# Minibinder design against very short patch repair endonuclease

The target is bacterial very short patch repair endonuclease.

Target sequence: MARIKGKDTLPERQVAALLSPHGLSWESHAADLPGRPDLVFRDAKVVVFVDGDFWHGWRFPQWRDKLSVEWEAKIKRNRERDVRNQRKLRRMGWKVVRLWEHQICDNPDSAKRRVLVALGLEPLMELLT

Starting binder sequence: MTPEEYADLVIMFARLIRDIARVVAEGGPHLGATPEDQVELIITLAKALIETAKKLREAIRRS

Here is the predicted structure of the unmutated complex.
């Protein structure tokens, strides 16, 4: 029997591995916030979403025509919900960082830097380079 | 379209397929899609990737 999935995906574990050496801690998949952000830093008011390229429509206009009408509508709705949740979080005073799976896989140091900058830890990144 | 532009599209389709394949490997439904539905999405995008790769091959042969 397959377990319910959608939490602690491989890209999420990769982000966690990038951040752990810096002594950072966070809350995962917070249900009380719009969109259940994958990582939540409450003191800094930063949320991080880790987006699958297909499921969240990376470059969607370039491939939407390959999908059935039903699937095109599903991805479109998912993208629209992402925009609404991000807007709502920002109105609540949160900084929102969105990381695509391919960005994490292909450019992990850049993905890490985006999170650290949002947290106000850019001086630490300078010491590590 | 240049060979570089065709190669970019091939890379794009590969990234989309990788994301779906990870969900298949982890199991369970996603956005209401069964694993069988998820595999059909992979097949659909793989066909698009193959079509694009054939165009890339032809573009390289012309250069």
């Amino acid at each position: 029997m397959a377990r319910i999935k959608g939490k602690d995906t491989l890209p999420e574990r990769q982000v966690a591995a990038l951040l752990s050496p810096h002594g950072l801690s966070w809350e995962s998949h917070a249900a009380d916030l719009p969109g259940r952000p994958d990582l939540v830093f409450r003191d800094a008011k930063v949320v991080v979403f880790v987006d699958g390229d297909f499921w969240h429509g990376w470059r969607f206009p370039q491939w939407r025509d390959k999908l059935s009408v039903e699937w095109e509508a599903k991805i479109k709705r998912n993208r629209e919900r992402d925009v609404r949740n991000q807007r709502k979080l920002r109105r609540m005073g949160w900084k929102v960082v969105r990381l695509w799976e391919h960005q994490i896989c292909d450019n992990p140091d850049s993905a890490k830097r985006r999170v650290l900058v949002a947290l106000g830890l850019e001086p630490l990144m300078e010491l590590l380079t | 379209m240049t060979p570089e532009e065709y190669a970019d599209l091939v890379i794009m389709f590969a990234r989309l397929i990788r994301d779906i394949a990870r969900v298949v490997a982890e199991g369970g439904p996603h956005l209401g899609a069964t694993p069988e539905d998820q595999v059909e999405l992979i097949i659909t995008l793989a066909k698009a990737l193959i079509e694009t790769a054939k165009k890339l091959r032809e573009a390289i042969r012309r250069s």

All structures and binding effects described here are computed, not measured.

## Trial 1: D19Y/E26I

D19Y/E26I is predicted to reduce affinity. In binder helix 1, D19 hydrogen-bonds to the backbone of target D53, F54 and W55. Tyrosine packs in the same area and bonds to W55, but gives up the bonds to D53 and F54. I26 loses the glutamate's faint contact with target T9 and L10, and salt bridges to target R59 and E101 disappear while one to K66 forms. The lost backbone bonds may matter, though the swaps are not tested separately.

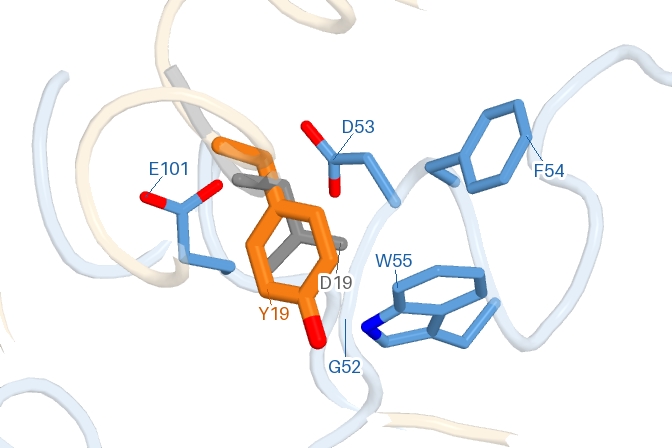
D19Y beside target G52, D53, F54, W55 and E101, with the old side chain in gray, the new one in orange and target residues in blue. Throughout, dashed lines are the polar contacts of just the one model drawn; the text goes by what most predictions agree on, which may be fewer bonds.

## Trial 2: V23I

The V23I variant is expected to lose much of its affinity. V23, in helix 1, rests against target W55, and with isoleucine there is no reliable binding pose. The fit may be too close for an extra methyl group.

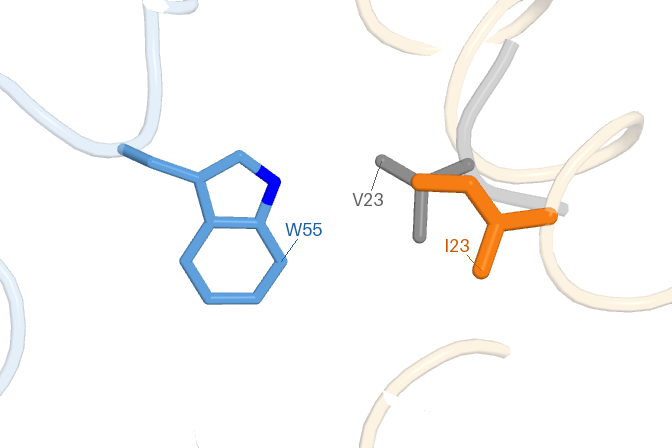
V23I beside target W55.

## Trial 3: L16F/L31K

For L16F/L31K, predicted binding deteriorates sharply. In helix 1, F16 keeps the leucine's contacts with target D53, F54 and W63. In the binder loop, K31 still touches target W55 and gains a hydrogen bond to H56, but the backbone bond to K74 is gone. Binder D8, M12 and F13 also lose contacts, suggesting that a bulkier ring or the new charge shifts the helix.

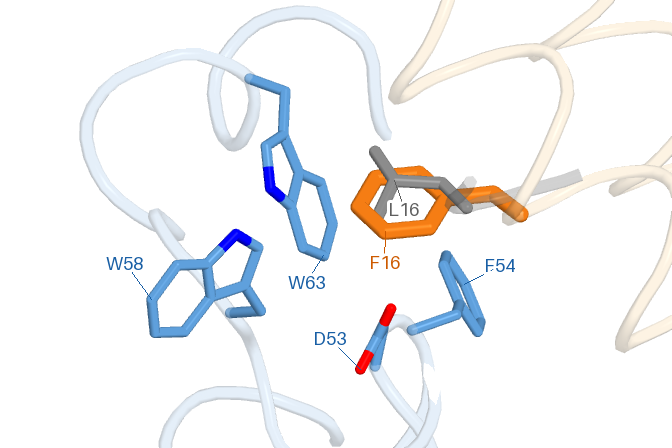
L16F among target D53, F54, W58 and W63.

## Trial 4: F13Q/L41V

Versus the current lead, still the starting design, F13Q/L41V is predicted to bind far worse. F13 in helix 1 lies against target K66, and L41 in helix 2 against target F54 and W71. The variant has no dependable pose. Both swaps remove hydrophobic surface, which is a plausible cause.

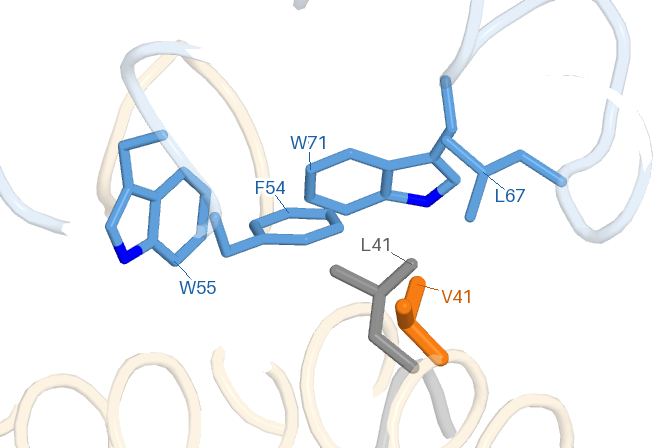
L41V near target F54, W55, L67 and W71.

## Trial 5: M12F

For predicted binding, M12F is very harmful. M12, in helix 1, fits among target W58, R59, Q62 and W63, whereas the variant finds no convincing placement. A flexible methionine may follow this surface more easily than a rigid ring.

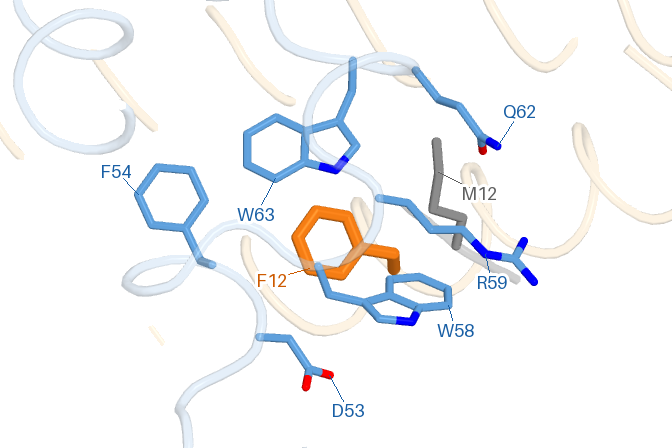
M12F with target D53, F54, W58, R59, Q62 and W63.

## Trial 6: Q38E

Consider Q38E, which improves predicted binding. Q38, in helix 2, packs against target W55. Glutamate keeps that contact and adds a salt bridge to target R3, although binder R18 loses its bridge to target E101. The gain probably comes from adding a complementary charge with almost no change of shape. This variant becomes the current lead.

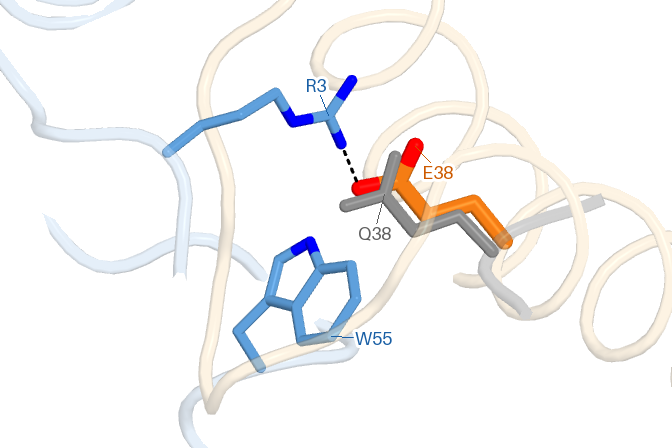
Q38E beside target R3 and W55.

## Trial 7: P29N

P29N is predicted to be strongly affinity-reducing. P29, in the binder loop, only grazes target R3 and K5, yet the variant has no reliable pose. Those light contacts do not explain the loss; proline may instead help hold the loop's shape.

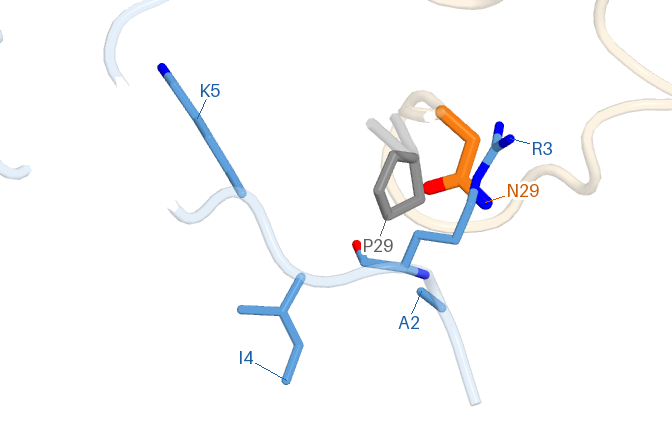
P29N laid onto the earlier design's pose, near target A2, R3, I4 and K5.

## Trial 8: D8E/L16M

The D8E/L16M variant is expected to lose a great deal of affinity. In helix 1, D8 forms a salt bridge with target R59, which the longer glutamate hardly touches. M16 retains the contacts with target D53, F54 and W63, but binder M12, F13 and R15 lose theirs with target Q62, K66 and W58, respectively. Preserving charge and hydrophobicity is apparently not enough when shape changes.

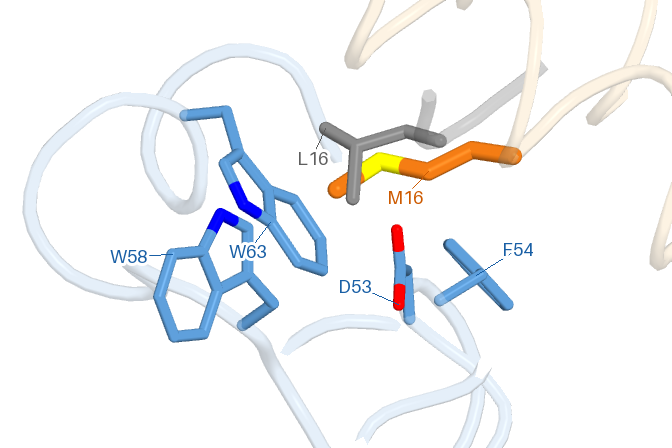
L16M among target D53, F54, W58 and W63.

## Trial 9: R15N

With R15N, modelled binding deteriorates. R15, in helix 1, lies against target W58 and H102 and forms a salt bridge with D106. Asparagine merely brushes target D53 and H102, and binder D19 loses its bond to the target W55 backbone. The site seems to need arginine's reach and charge.

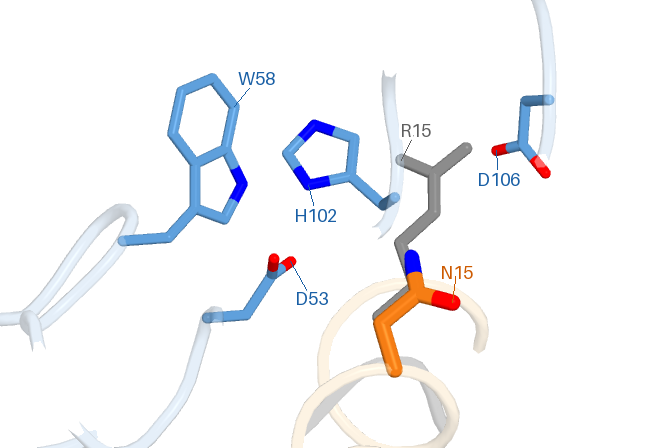
R15N with target D53, W58, H102 and D106.

## Trial 10: V23S/L45W

Versus the current lead, V23S/L45W is computed to bind much worse. V23 covers target W55, and L45 in helix 2 meets target F54. No credible pose remains. Serine may leave the tryptophan uncovered, or W45 may crowd the interface; this trial cannot tell these apart.

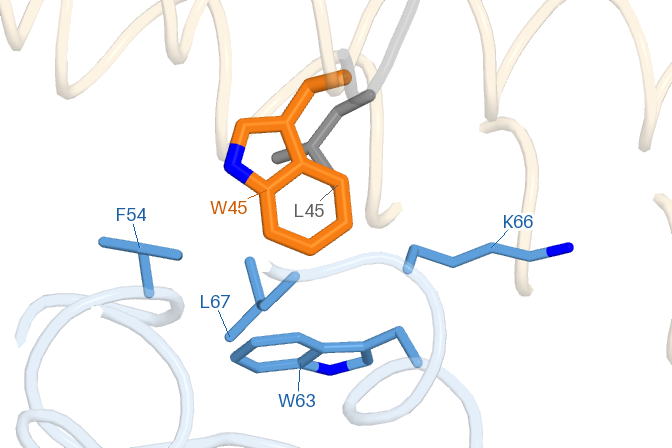
L45W near target F54, W63, K66 and L67.

## Trial 11: R15T

R15T is very damaging to predicted binding. Threonine makes no lasting target contact, giving up target W58, H102 and D106, and binder D8 loses its salt bridge to target R59. Like asparagine, it is short and neutral. Its branching also suits helices poorly, which may explain the larger loss.

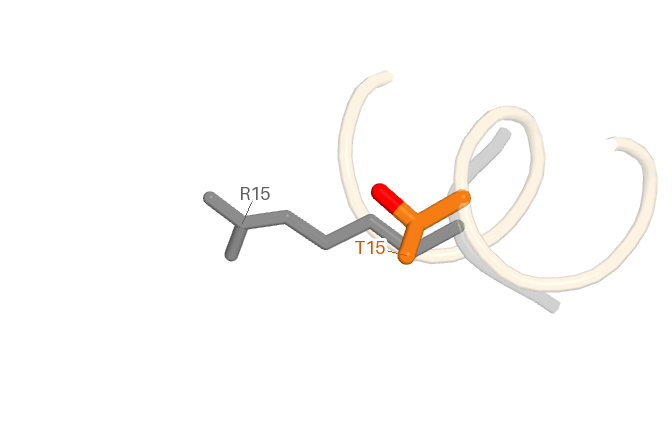
R15T with the old binder laid onto the new pose and no target residue close enough to draw.

## Trial 12: A48D

Consider A48D, which greatly worsens predicted binding. A48, in helix 2, sits against target K66. Although aspartate could in principle pair with that lysine, the variant has no trustworthy pose. The spot may have room only for a small nonpolar group.

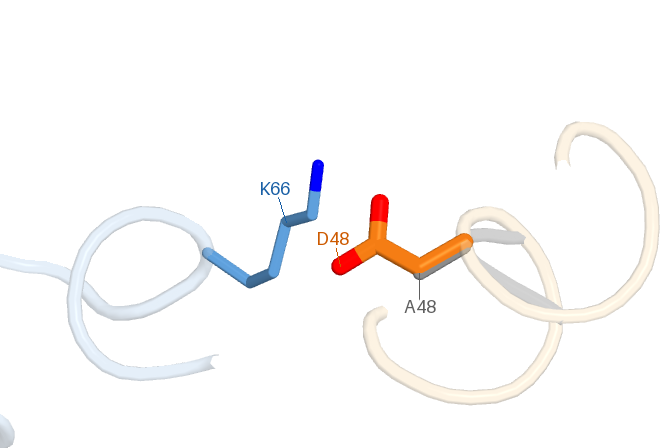
A48D laid onto the earlier design's pose, beside target K66.

## Trial 13: R15E/D37K

R15E/D37K is predicted to reduce affinity severely. These swaps reverse the charges of R15, the partner of target D106, and of D37, which skims target W71 from helix 2. No reliable pose emerges. Repulsion between E15 and D106 is plausible, but D37K may also contribute.

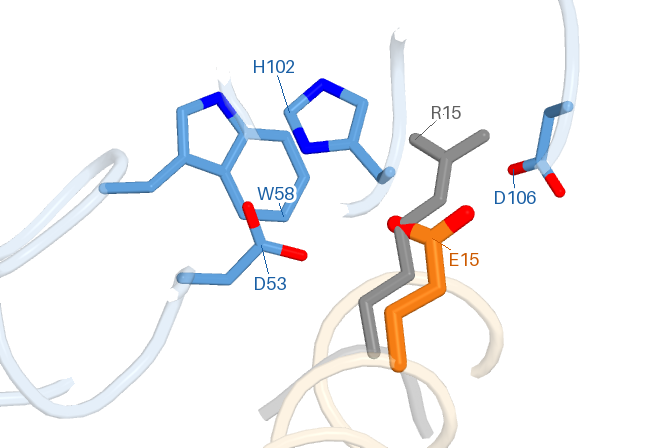
R15E laid onto the earlier design's pose, with target D53, W58, H102 and D106.

## Trial 14: L16K/R18E

The L16K/R18E variant is expected to lose much of its affinity. In the current lead, L16 packs against target D53, F54 and W63, while R18, also in helix 1, touches target C105 and pairs with D106. The variant cannot be placed with confidence. Burying a lysine among aromatic rings and facing an acid toward D106 could each be costly.

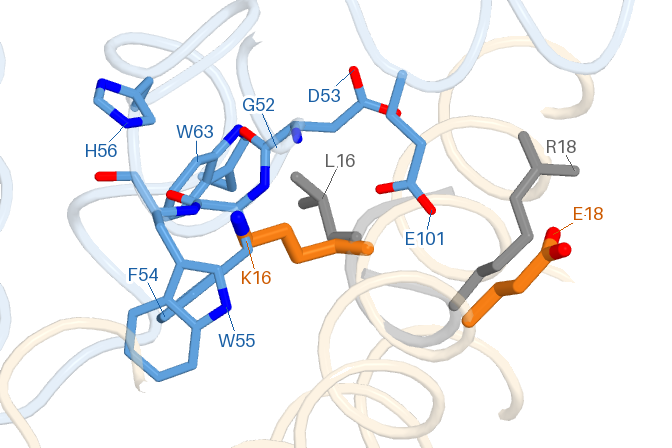
L16K/R18E laid onto the earlier design's pose, with target G52, D53, F54, W55, H56, W63 and E101.

## Trial 15: M12Q/L16W

For M12Q/L16W, computed binding deteriorates greatly. M12 and L16 lie a helical turn apart and share target W63. With a polar group at one and a much larger ring at the other, there is no dependable pose. Either could disturb the packing on this aromatic patch.

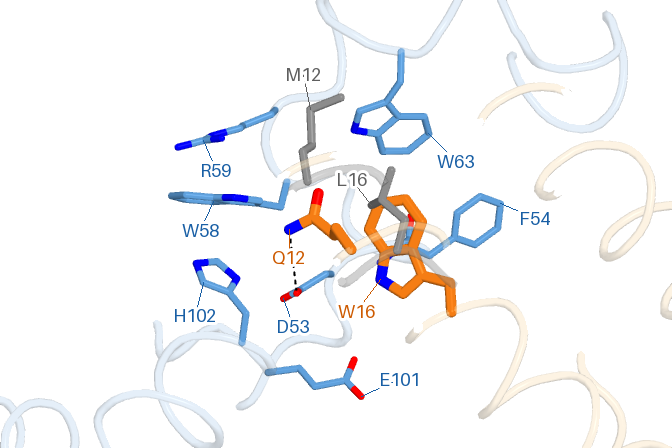
M12Q/L16W with target D53, F54, W58, R59, W63, E101 and H102.

## Trial 16: D19S/H30E

Versus the current lead, D19S/H30E is predicted to bind better. D19 bonds to the target backbone but sits near the like-charged target E101. Serine keeps hydrogen bonds with target D53, F54 and W55 and adds one to E101. In the loop, E30 retains the histidine's packing on target W55 and gains a salt bridge to K5. Binder E51 also pairs with target K66. Both relieved repulsion and new charge pairing could help, and neither swap is isolated. The two join Q38E in the current lead.

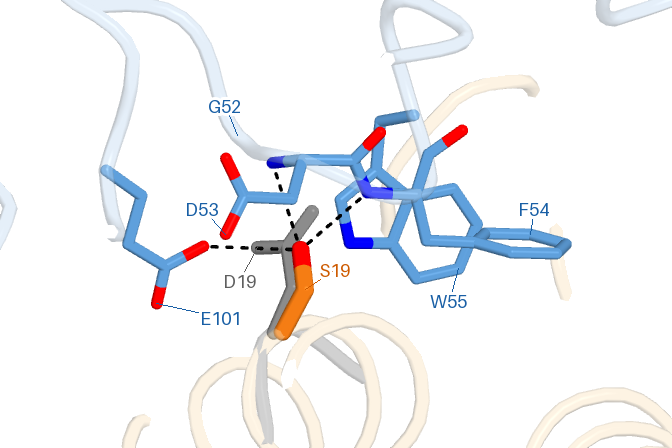
D19S beside target G52, D53, F54, W55 and E101.

## Trial 17: M12F/R15Y

For predicted binding, M12F/R15Y is harmful. F12 keeps target W58, R59 and W63 but loses Q62. Y15 stays on target H102, leaves W58 and trades the D106 salt bridge for a hydrogen bond. Binder D8 loses its bridge to target R59. Unlike M12F on the starting design, this variant holds a pose, so the ring can fit in some settings.

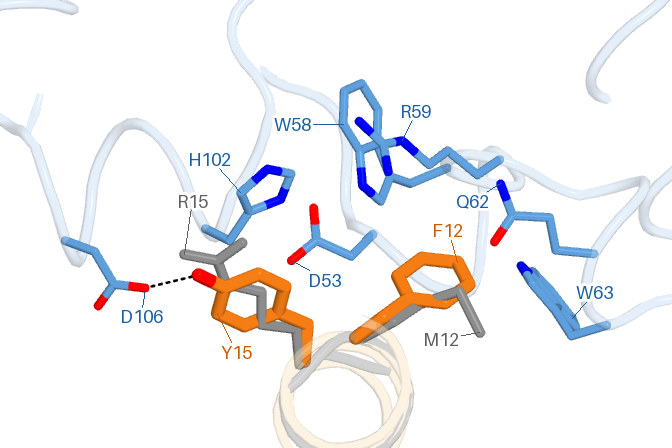
M12F/R15Y with target D53, W58, R59, Q62, W63, H102 and D106.

## Trial 18: V23E/P29W

Consider V23E/P29W, which worsens modelled binding. In the current lead, V23 packs on target W55 and P29 on target R3 and I4. Neither replacement keeps a stable contact, and binder S19 and A33 lose interactions with target W55. Either swap may loosen the fit around that tryptophan.

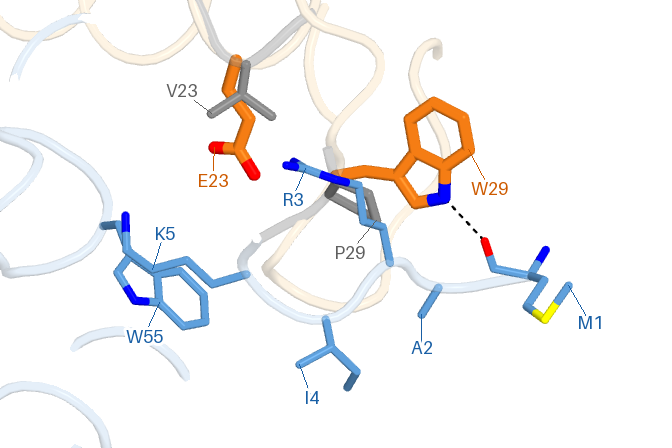
V23E/P29W near target M1, A2, R3, I4, K5 and W55.

## Trial 19: G27D

G27D is predicted to be roughly affinity-neutral. G27, in the loop, scarcely reaches target R3. D27 touches target T9 and hydrogen-bonds to the backbone of G6 and L10. These added contacts bring no clear gain, perhaps because they compete with water, and the swap is not kept.

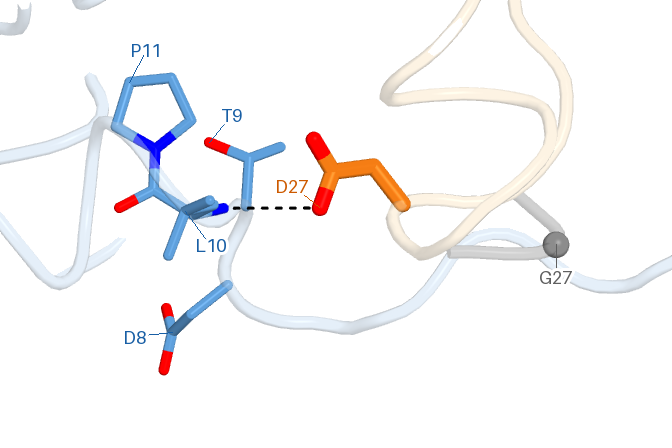
G27D with the old binder laid onto the new pose, near target D8, T9, L10 and P11.

## Final design

The best design carries D19S/H30E/Q38E. It is predicted to bind far better than the starting design, with a confidently modelled interface.

Final binder sequence: MTPEEYADLVIMFARLIRSIARVVAEGGPELGATPEDEVELIITLAKALIETAKKLREAIRRS

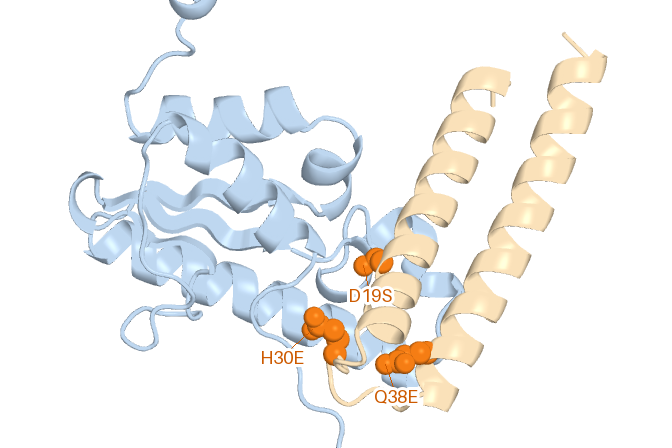
The final complex, with the target in pale blue, the binder in pale orange and side chains that differ from the start as orange spheres.

## What the target wants from a binder

The predictions favor closely fitted hydrophobic side chains over the target's aromatic surface. Binder M12 and L16 cover the patch around target W58 and W63, while binder I20, V23, L31, L41 and L45 meet target F54, W55 and W71. Binder position 19 appears to suit a small, neutral hydrogen-bonding residue beside the target backbone and E101. Proline is favored at binder position 29 and alanine at 48.

Around this core, the predictions favor complementary charges: binder E38 and E30 toward target R3 and K5, binder D8 toward target R59, and binder R15, R18 and R22 toward target D106 and E101. Q38E is the only gain traced to a single swap.

They disfavor shortening R15, adding bulk or charge to the hydrophobic core, and placing acids opposite the target's acidic patch, though much of this evidence comes from paired swaps. Even a change as mild as V23I can carry a large predicted cost, and extra contacts at the rim need not help.